Substitutions in a nanobody designed against TusD

Target, the sulfurtransferase complex subunit TusD from Gammaproteobacteria: MNYTLVVYGAPYSTQASHSALRLAEALPAQGHRVTTVFFYHDGVHNGSSLMQPPQDEPHLLARWRALHADQQCELLVCVAAAVKRGIHDASEATRHGHEAHALEAPFELTGVGQLLVASQHSDRTVTFAP

Starting nanobody (VHH): QVQLQESGGGLVQPGGSLRLSCAASGSIESLHLVGWYRQDPGKGRELVALIVRNGRLIYAGSVKGRFTISRDNAKNTVYLEMSSLKPEDTAVYYCNAHLFYSEDLDEPFWGQGTQVTVSS

Structure prediction before any mutation:
Amino acid sequence: MNYTLVVYGAPYSTQASHSALRLAEALPAQGHRVTTVFFYHDGVHNGSSLMQPPQDEPHLLARWRALHADQQCELLVCVAAAVKRGIHDASEATRHGHEAHALEAPFELTGVGQLLVASQHSDRTVTFAP
Amino acid sequence: QVQLQESGGGLVQPGGSLRLSCAASGSIESLHLVGWYRQDPGKGRELVALIVRNGRLIYAGSVKGRFTISRDNAKNTVYLEMSSLKPEDTAVYYCNAHLFYSEDLDEPFWGQGTQVTVSS
């Protein structure tokens, strides 16, 4: 089955990101795959390349990047929720006159309507709230 | 706000072709997901085709290979080229758009609809 995951909870503040990663990483062994992870609300912080956890904590950003590389899944971040919370890619930073940005490939800013599209192409949509 | 105006509907024989147009008012930069839904009387609206701001195209399985969606940014217009039309394609066709900078899935804009009738 194809899955869309929706992540609402912020990394390192709730279990939402960790739980989503654990499910996504386990799905291939069951013959399933994640096609899209959509980061919404506070979950947009998962897209920050500036995250720097202590060495004895999981590197959630690295796990998202590995998931993208291993399963060819899209990592989509709601642009409205992201820019409101200070998460910009290069294009949005330039548009708002900011000198810095945190969001890099393979994360992609997109509109919330893309969640509807992703869900229509998935057999299951699973939400991870704080 | 965005206003959507459809045109191009009508009566056509099976196997025929039509082109629907959806002209959008307002800022084109604010649109993200634009396309077409259709509705039979007494049923819900179903997806036909969508075009994403980045150029990605989405089709319902029932129309793939027969319908083509396209966008003319200079004219602020989205088109649906329909070919090999069948009686089951008879419906009211609605243009639909979503804002790029919206967190609310309940904020789509709808046109008033245009009737397509496929009948011999």

The site on TusD is largely helical. It includes a mostly nonpolar stretch from Gly111 to Val117 and, beside Val79 and Ala80, the charged residues Lys84, Arg85, Glu92 and Arg95. Residues are numbered sequentially along each chain, without an antibody numbering scheme. All structures and binding effects are computed, and none has been measured. Each candidate is made from and compared with the parent, the best design up to that point.

1. The first candidate has tryptophan in place of Leu50 (CDR2) and glycine in place of Asp104 (CDR3). The leucine only grazes target Val117, and the aspartate grazes Tyr40 and Val112. The pair is predicted to bind better, and the candidate becomes the parent. Trp50 packs against Leu116 and Val117, while Gly104 remains peripheral. Binder Leu33 also reaches Leu116, binder His32 exchanges its hydrogen bond to Thr110 for bonds to Gln114 and the Gly113 backbone, and binder Arg56 loses its salt bridge to Glu74. The broad indole plausibly covers nonpolar surface that leucine cannot reach, although the two substitutions cannot be credited separately.

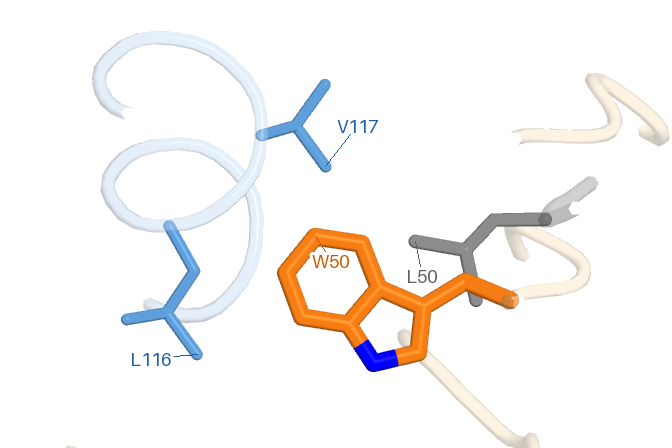
Tryptophan in place of Leu50 near target Leu116 and Val117, with the old side chain gray, the new one orange and target residues blue. Throughout, dashed lines are the polar contacts of just the one model drawn; the discussion ignores those that don't recur across predictions.

2. Tyrosine in place of Leu33 (CDR1) is combined with leucine in place of Phe100 (CDR3). Leu33 lies against target Gly113, Leu116 and Val117, and Phe100 against Val79, Thr110 and Gly111. Predicted affinity falls sharply, and the model finds no reliable pose. Tyrosine may crowd the helix, or leucine may cover less surface than the ring it replaces.

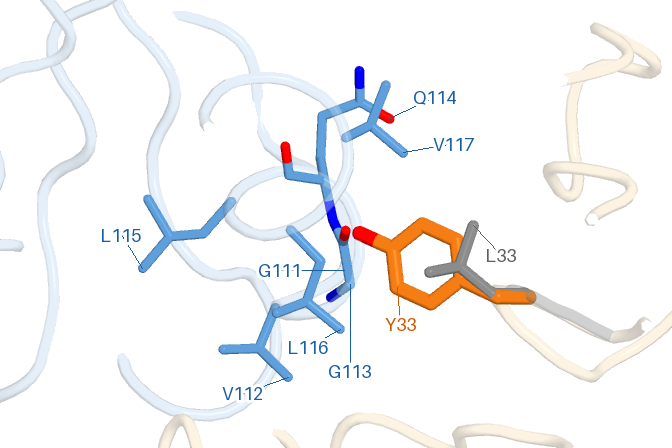
Tyrosine in place of Leu33, overlaid on the parent's pose near target Gly113, Leu116 and Val117.

3. This candidate carries tyrosine in place of Trp50, which rests on target Leu116 and Val117. It is predicted to bind worse. Tyr50 keeps Val117 but loses Leu116, and binder His32 loses its hydrogen bonds to the Gly111 and Gly113 backbone. New contacts from binder Tyr37 to Gln120 and binder Leu47 to His121 do not compensate. Like the original leucine, tyrosine seems too small to span the patch.

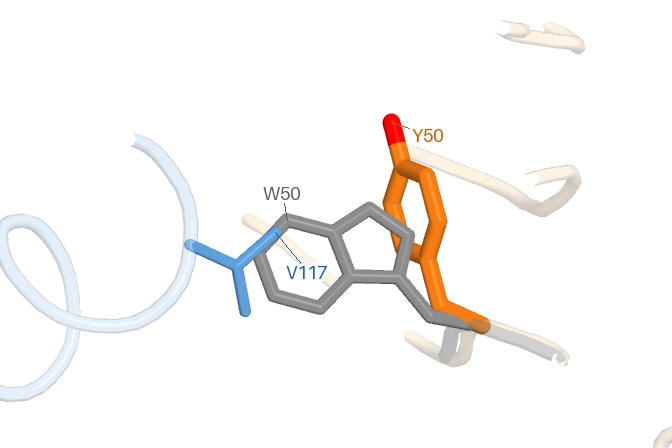
Tyrosine in place of Trp50 beside target Val117, with the parent overlaid on the new pose.

4. Valine is put in place of Leu105, a CDR3 residue nestled against target Val112, Leu115 and Leu116. The substitution is predicted to be strongly deleterious, and the complex cannot be modelled with confidence. Valine is also nonpolar, so its shorter, branched shape is the likely problem.

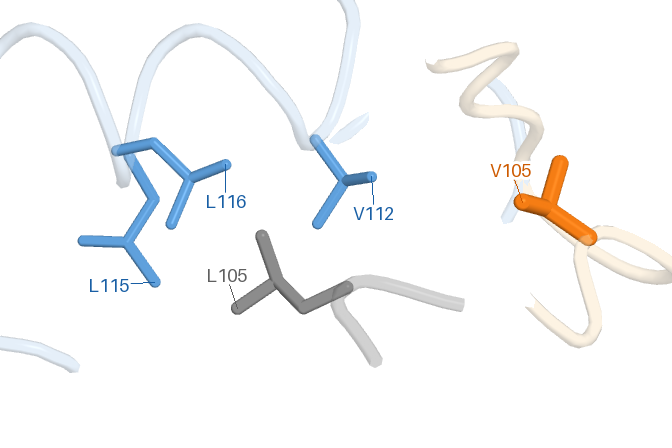
Valine in place of Leu105, overlaid on the parent's pose near target Val112, Leu115 and Leu116.

5. Glutamate goes in place of Tyr101 (CDR3), which packs against target Val79, Glu92 and Arg95 and hydrogen-bonds to the latter two. By the model, this candidate is much less likely to bind. Glu101 forms a salt bridge with Arg95 but sits close to the like charge of Glu92. Loss of the ring's packing, compounded by repulsion, probably outweighs the new ion pair.

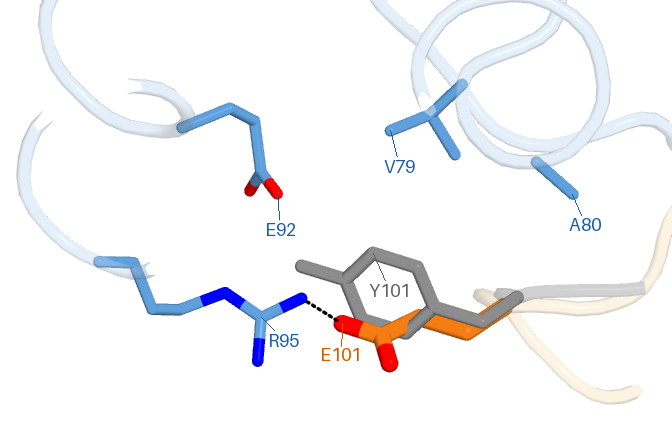
Glutamate in place of Tyr101 near target Val79, Glu92 and Arg95.

6. Here glutamate stands in place of His98, a CDR3 residue in contact with target Leu116. The change is expected to hurt badly, and no dependable pose emerges. A carboxylate is probably a poor neighbor for this nonpolar surface.

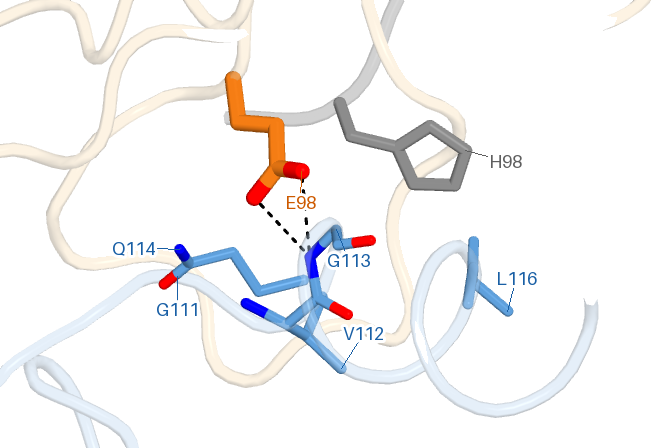
Glutamate in place of His98 near target Val112, Gly113 and Leu116.

7. Serine in place of Phe100 accompanies glutamate in place of Leu105. The old residues cover target Val79, Thr110 and Gly111, and Val112, Leu115 and Leu116, respectively. The candidate is predicted to bind far worse and has no convincing pose. Both changes put polar groups where hydrophobic side chains pack, and either could account for the loss.

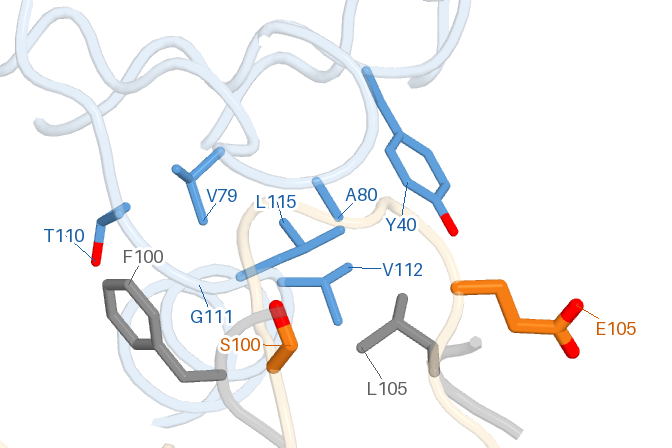
Serine in place of Phe100 and glutamate in place of Leu105, overlaid on the parent's pose near target Val79, Thr110, Val112 and Leu115.

8. Tryptophan is introduced in place of Glu103 (CDR3). The glutamate forms salt bridges with target Lys84 and Arg85, packs against Tyr40, Ala80 and Ala81, and makes a backbone hydrogen bond with Tyr40. Predicted affinity drops steeply, with the binder's placement left uncertain. Tryptophan cannot pair with the basic residues and may be too bulky here.

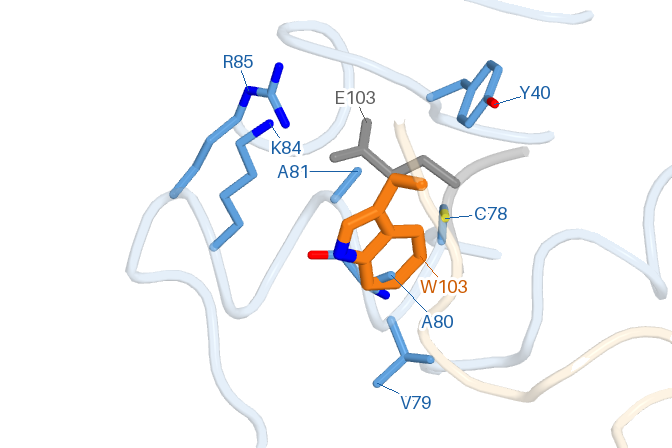
Tryptophan in place of Glu103, overlaid on the parent's pose near target Tyr40, Lys84 and Arg85.

9. This candidate has phenylalanine in place of Leu33 and glycine in place of Ser102 (CDR3). Leu33 contacts target Gly113, Leu116 and Val117, whereas Ser102 only brushes Cys78, Ala80 and Val112. The pair is predicted to be highly deleterious and yields no trustworthy pose. Together with candidate 2, this suggests little room for a ring at position 33, but neither isolates that change, and glycine could also loosen the loop.

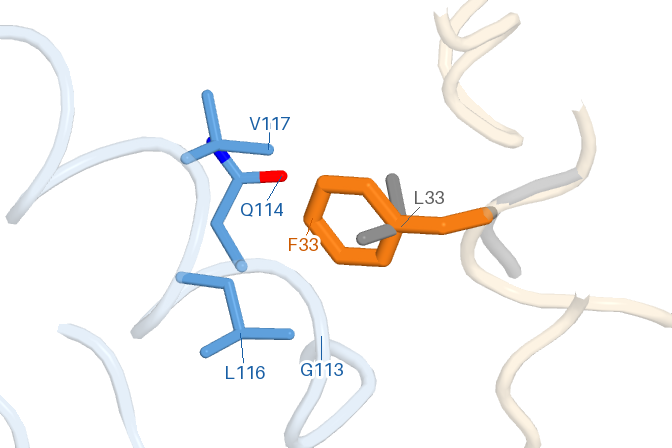
Phenylalanine in place of Leu33, overlaid on the parent's pose near target Gly113, Leu116 and Val117.

10. Leucine is placed at position 101 in place of the tyrosine that meets target Val79, Glu92 and Arg95. The model makes binding much less likely and settles on no clear pose. Leucine adds no charge, so repulsion cannot be the whole explanation at this position. The ring and its hydroxyl appear to matter in themselves.

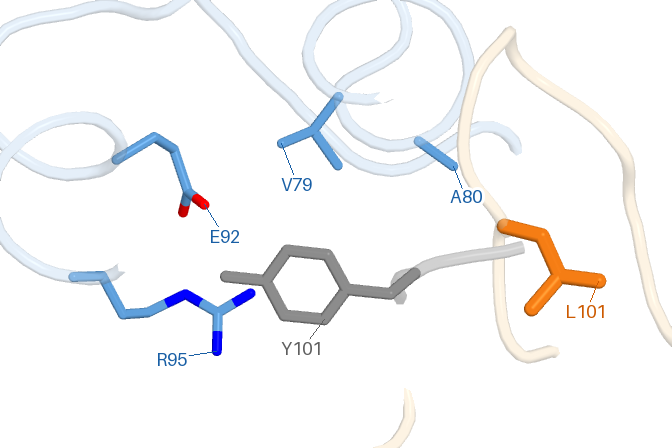
Leucine in place of Tyr101, overlaid on the parent's pose near target Val79, Glu92 and Arg95.

11. Isoleucine in place of Phe100 is paired with methionine in place of Tyr101. The two rings share target Val79, with Phe100 extending to Thr110 and Gly111 and Tyr101 to Glu92 and Arg95. Binding is predicted to be far worse, and the geometry is unresolved. Losing the tyrosine may be sufficient, so little can be concluded about isoleucine.

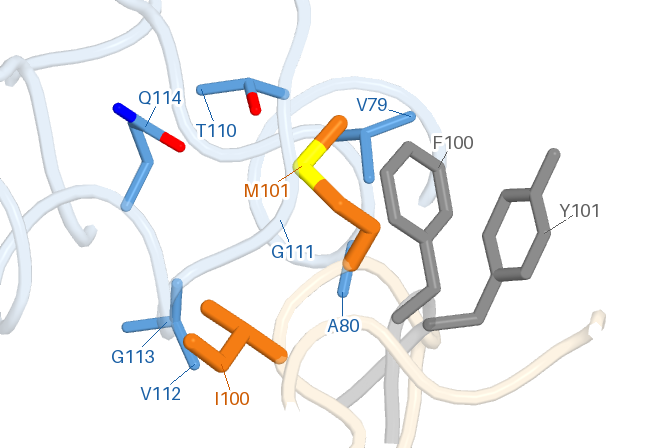
Isoleucine in place of Phe100 and methionine in place of Tyr101, overlaid on the parent's pose near target Val79, Thr110 and Gly111.

12. The substitution is leucine in place of Val52, a CDR2 residue in marginal contact with target Gln114 and Val117. It is expected to hurt binding. Leu52 does pack against Val117, but binder His32 loses its hydrogen bonds to Gln114 and to the Gly111 and Gly113 backbone. The extra bulk may shift CDR1 relative to the target helix.

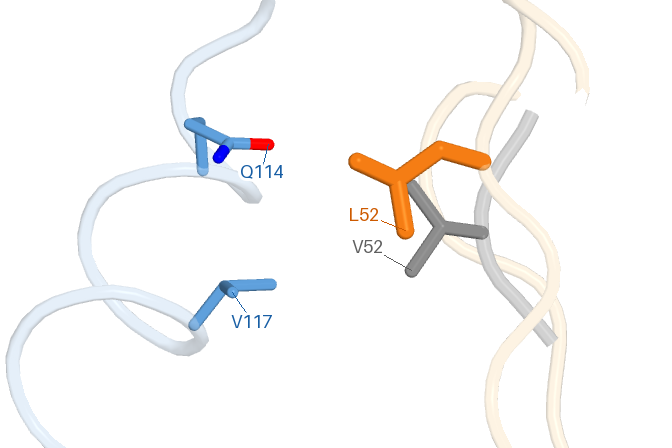
Leucine in place of Val52 near target Gln114 and Val117.

13. Aspartate is tried in place of Tyr101, the partner of target Val79, Glu92 and Arg95. Predicted affinity falls a long way, and no pose is well supported. Like the other replacements, aspartate lacks the ring and hydroxyl, and its charge may also clash with Glu92.

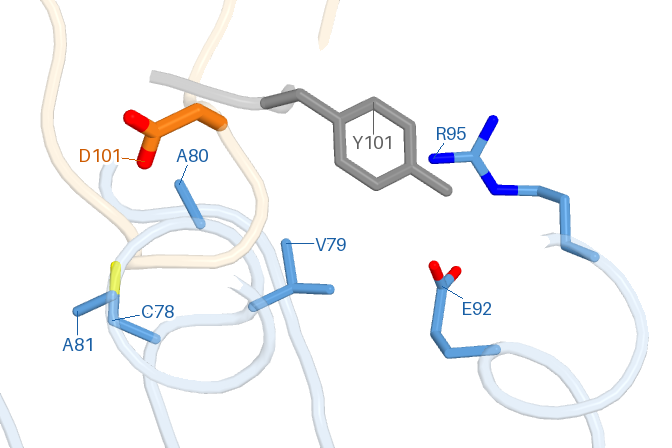
Aspartate in place of Tyr101, overlaid on the parent's pose near target Val79, Glu92 and Arg95.

14. This candidate has glutamate in place of His32 (CDR1). The histidine packs against target Gly111, Gly113 and Gln114, hydrogen-bonding to their backbone and to the Gln114 side chain. The substitution is predicted to be strongly beneficial, and the candidate becomes the parent. Glu32 retains the packing and the hydrogen bonds to the Gly111 backbone and Gln114 side chain, while binder Glu103 loses Ala81 and its salt bridge to Arg85. These contacts do not explain the gain. One possibility is that a carboxylate suits the exposed backbone amides near the start of a helix.

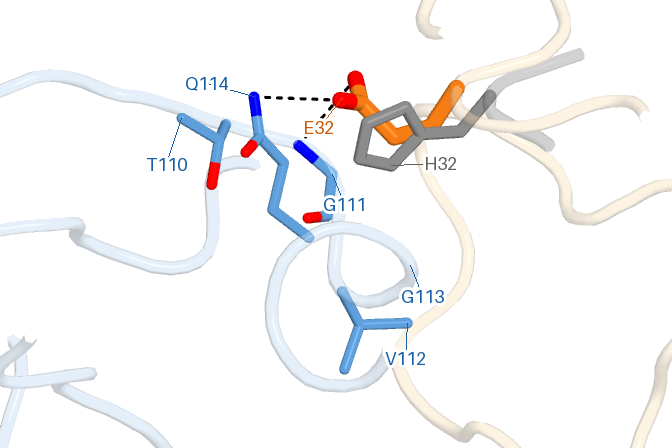
Glutamate in place of His32 near target Gly111, Gly113 and Gln114.

15. Alanine is put in place of Arg56 (CDR2), which lightly touches target Glu74, Val117 and His121. The candidate is predicted to bind worse. Ala56 only grazes Val117. Binder Glu32 gains a hydrogen bond to the Gly113 backbone but loses its bond to Gly111 and its hold on Gln114. Binder Asn54 now bonds to Gln114, and binder Val52 meets Gly113. The rearrangement suggests that the arginine helps indirectly, perhaps by positioning the loops.

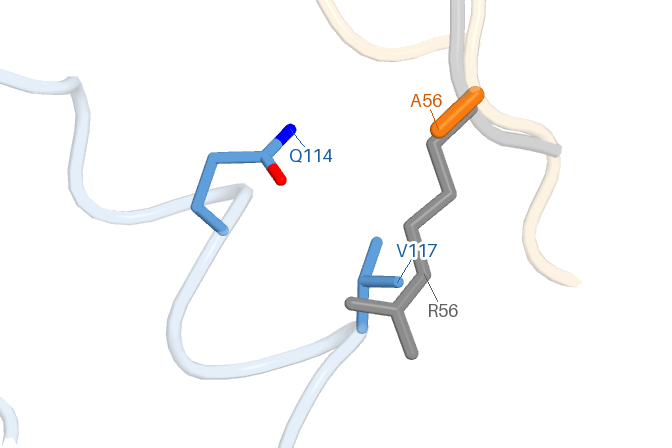
Alanine in place of Arg56 near target Gln114 and Val117, with the parent overlaid on the new pose.

The best design overall is candidate 14, which carries Glu32, Trp50 and Gly104. It is predicted to bind far better than the starting nanobody, and its interface is modelled with confidence.

Final sequence: QVQLQESGGGLVQPGGSLRLSCAASGSIESLELVGWYRQDPGKGRELVAWIVRNGRLIYAGSVKGRFTISRDNAKNTVYLEMSSLKPEDTAVYYCNAHLFYSEGLDEPFWGQGTQVTVSS

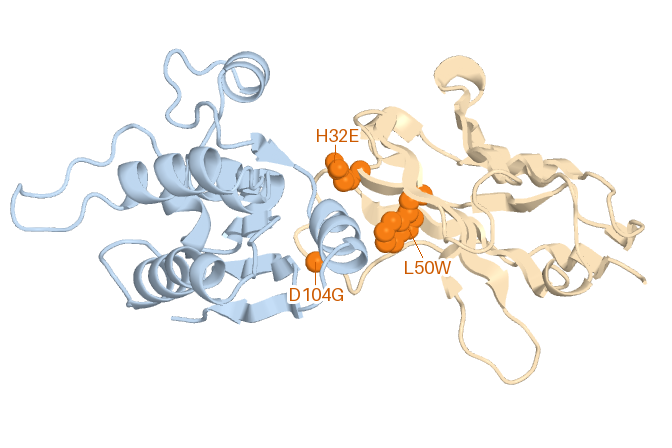
The final complex, with the target pale blue, the binder pale orange and side chains that differ from the start shown as orange spheres.

The predictions favor a binder that covers the nonpolar face of target Val112, Leu115, Leu116 and Val117, using tryptophan at position 50, leucine at 105 and the uncharged packing of His98. Leu33 and Phe100 also contribute contacts, though neither is varied alone. At the polar margins, the model prefers glutamate at 32 against target Gly111 and Gln114, tyrosine at 101 against Val79 and Glu92, and glutamate at 103 against Lys84. It disfavors smaller side chains at 50 and 105, acids facing the nonpolar patch or Glu92, nonaromatic replacements for Tyr101, and tryptophan at 103. Peripheral Val52 and Arg56 are best retained as well, since the changes tried there disturb the hydrogen bonds of residue 32 and lower predicted affinity.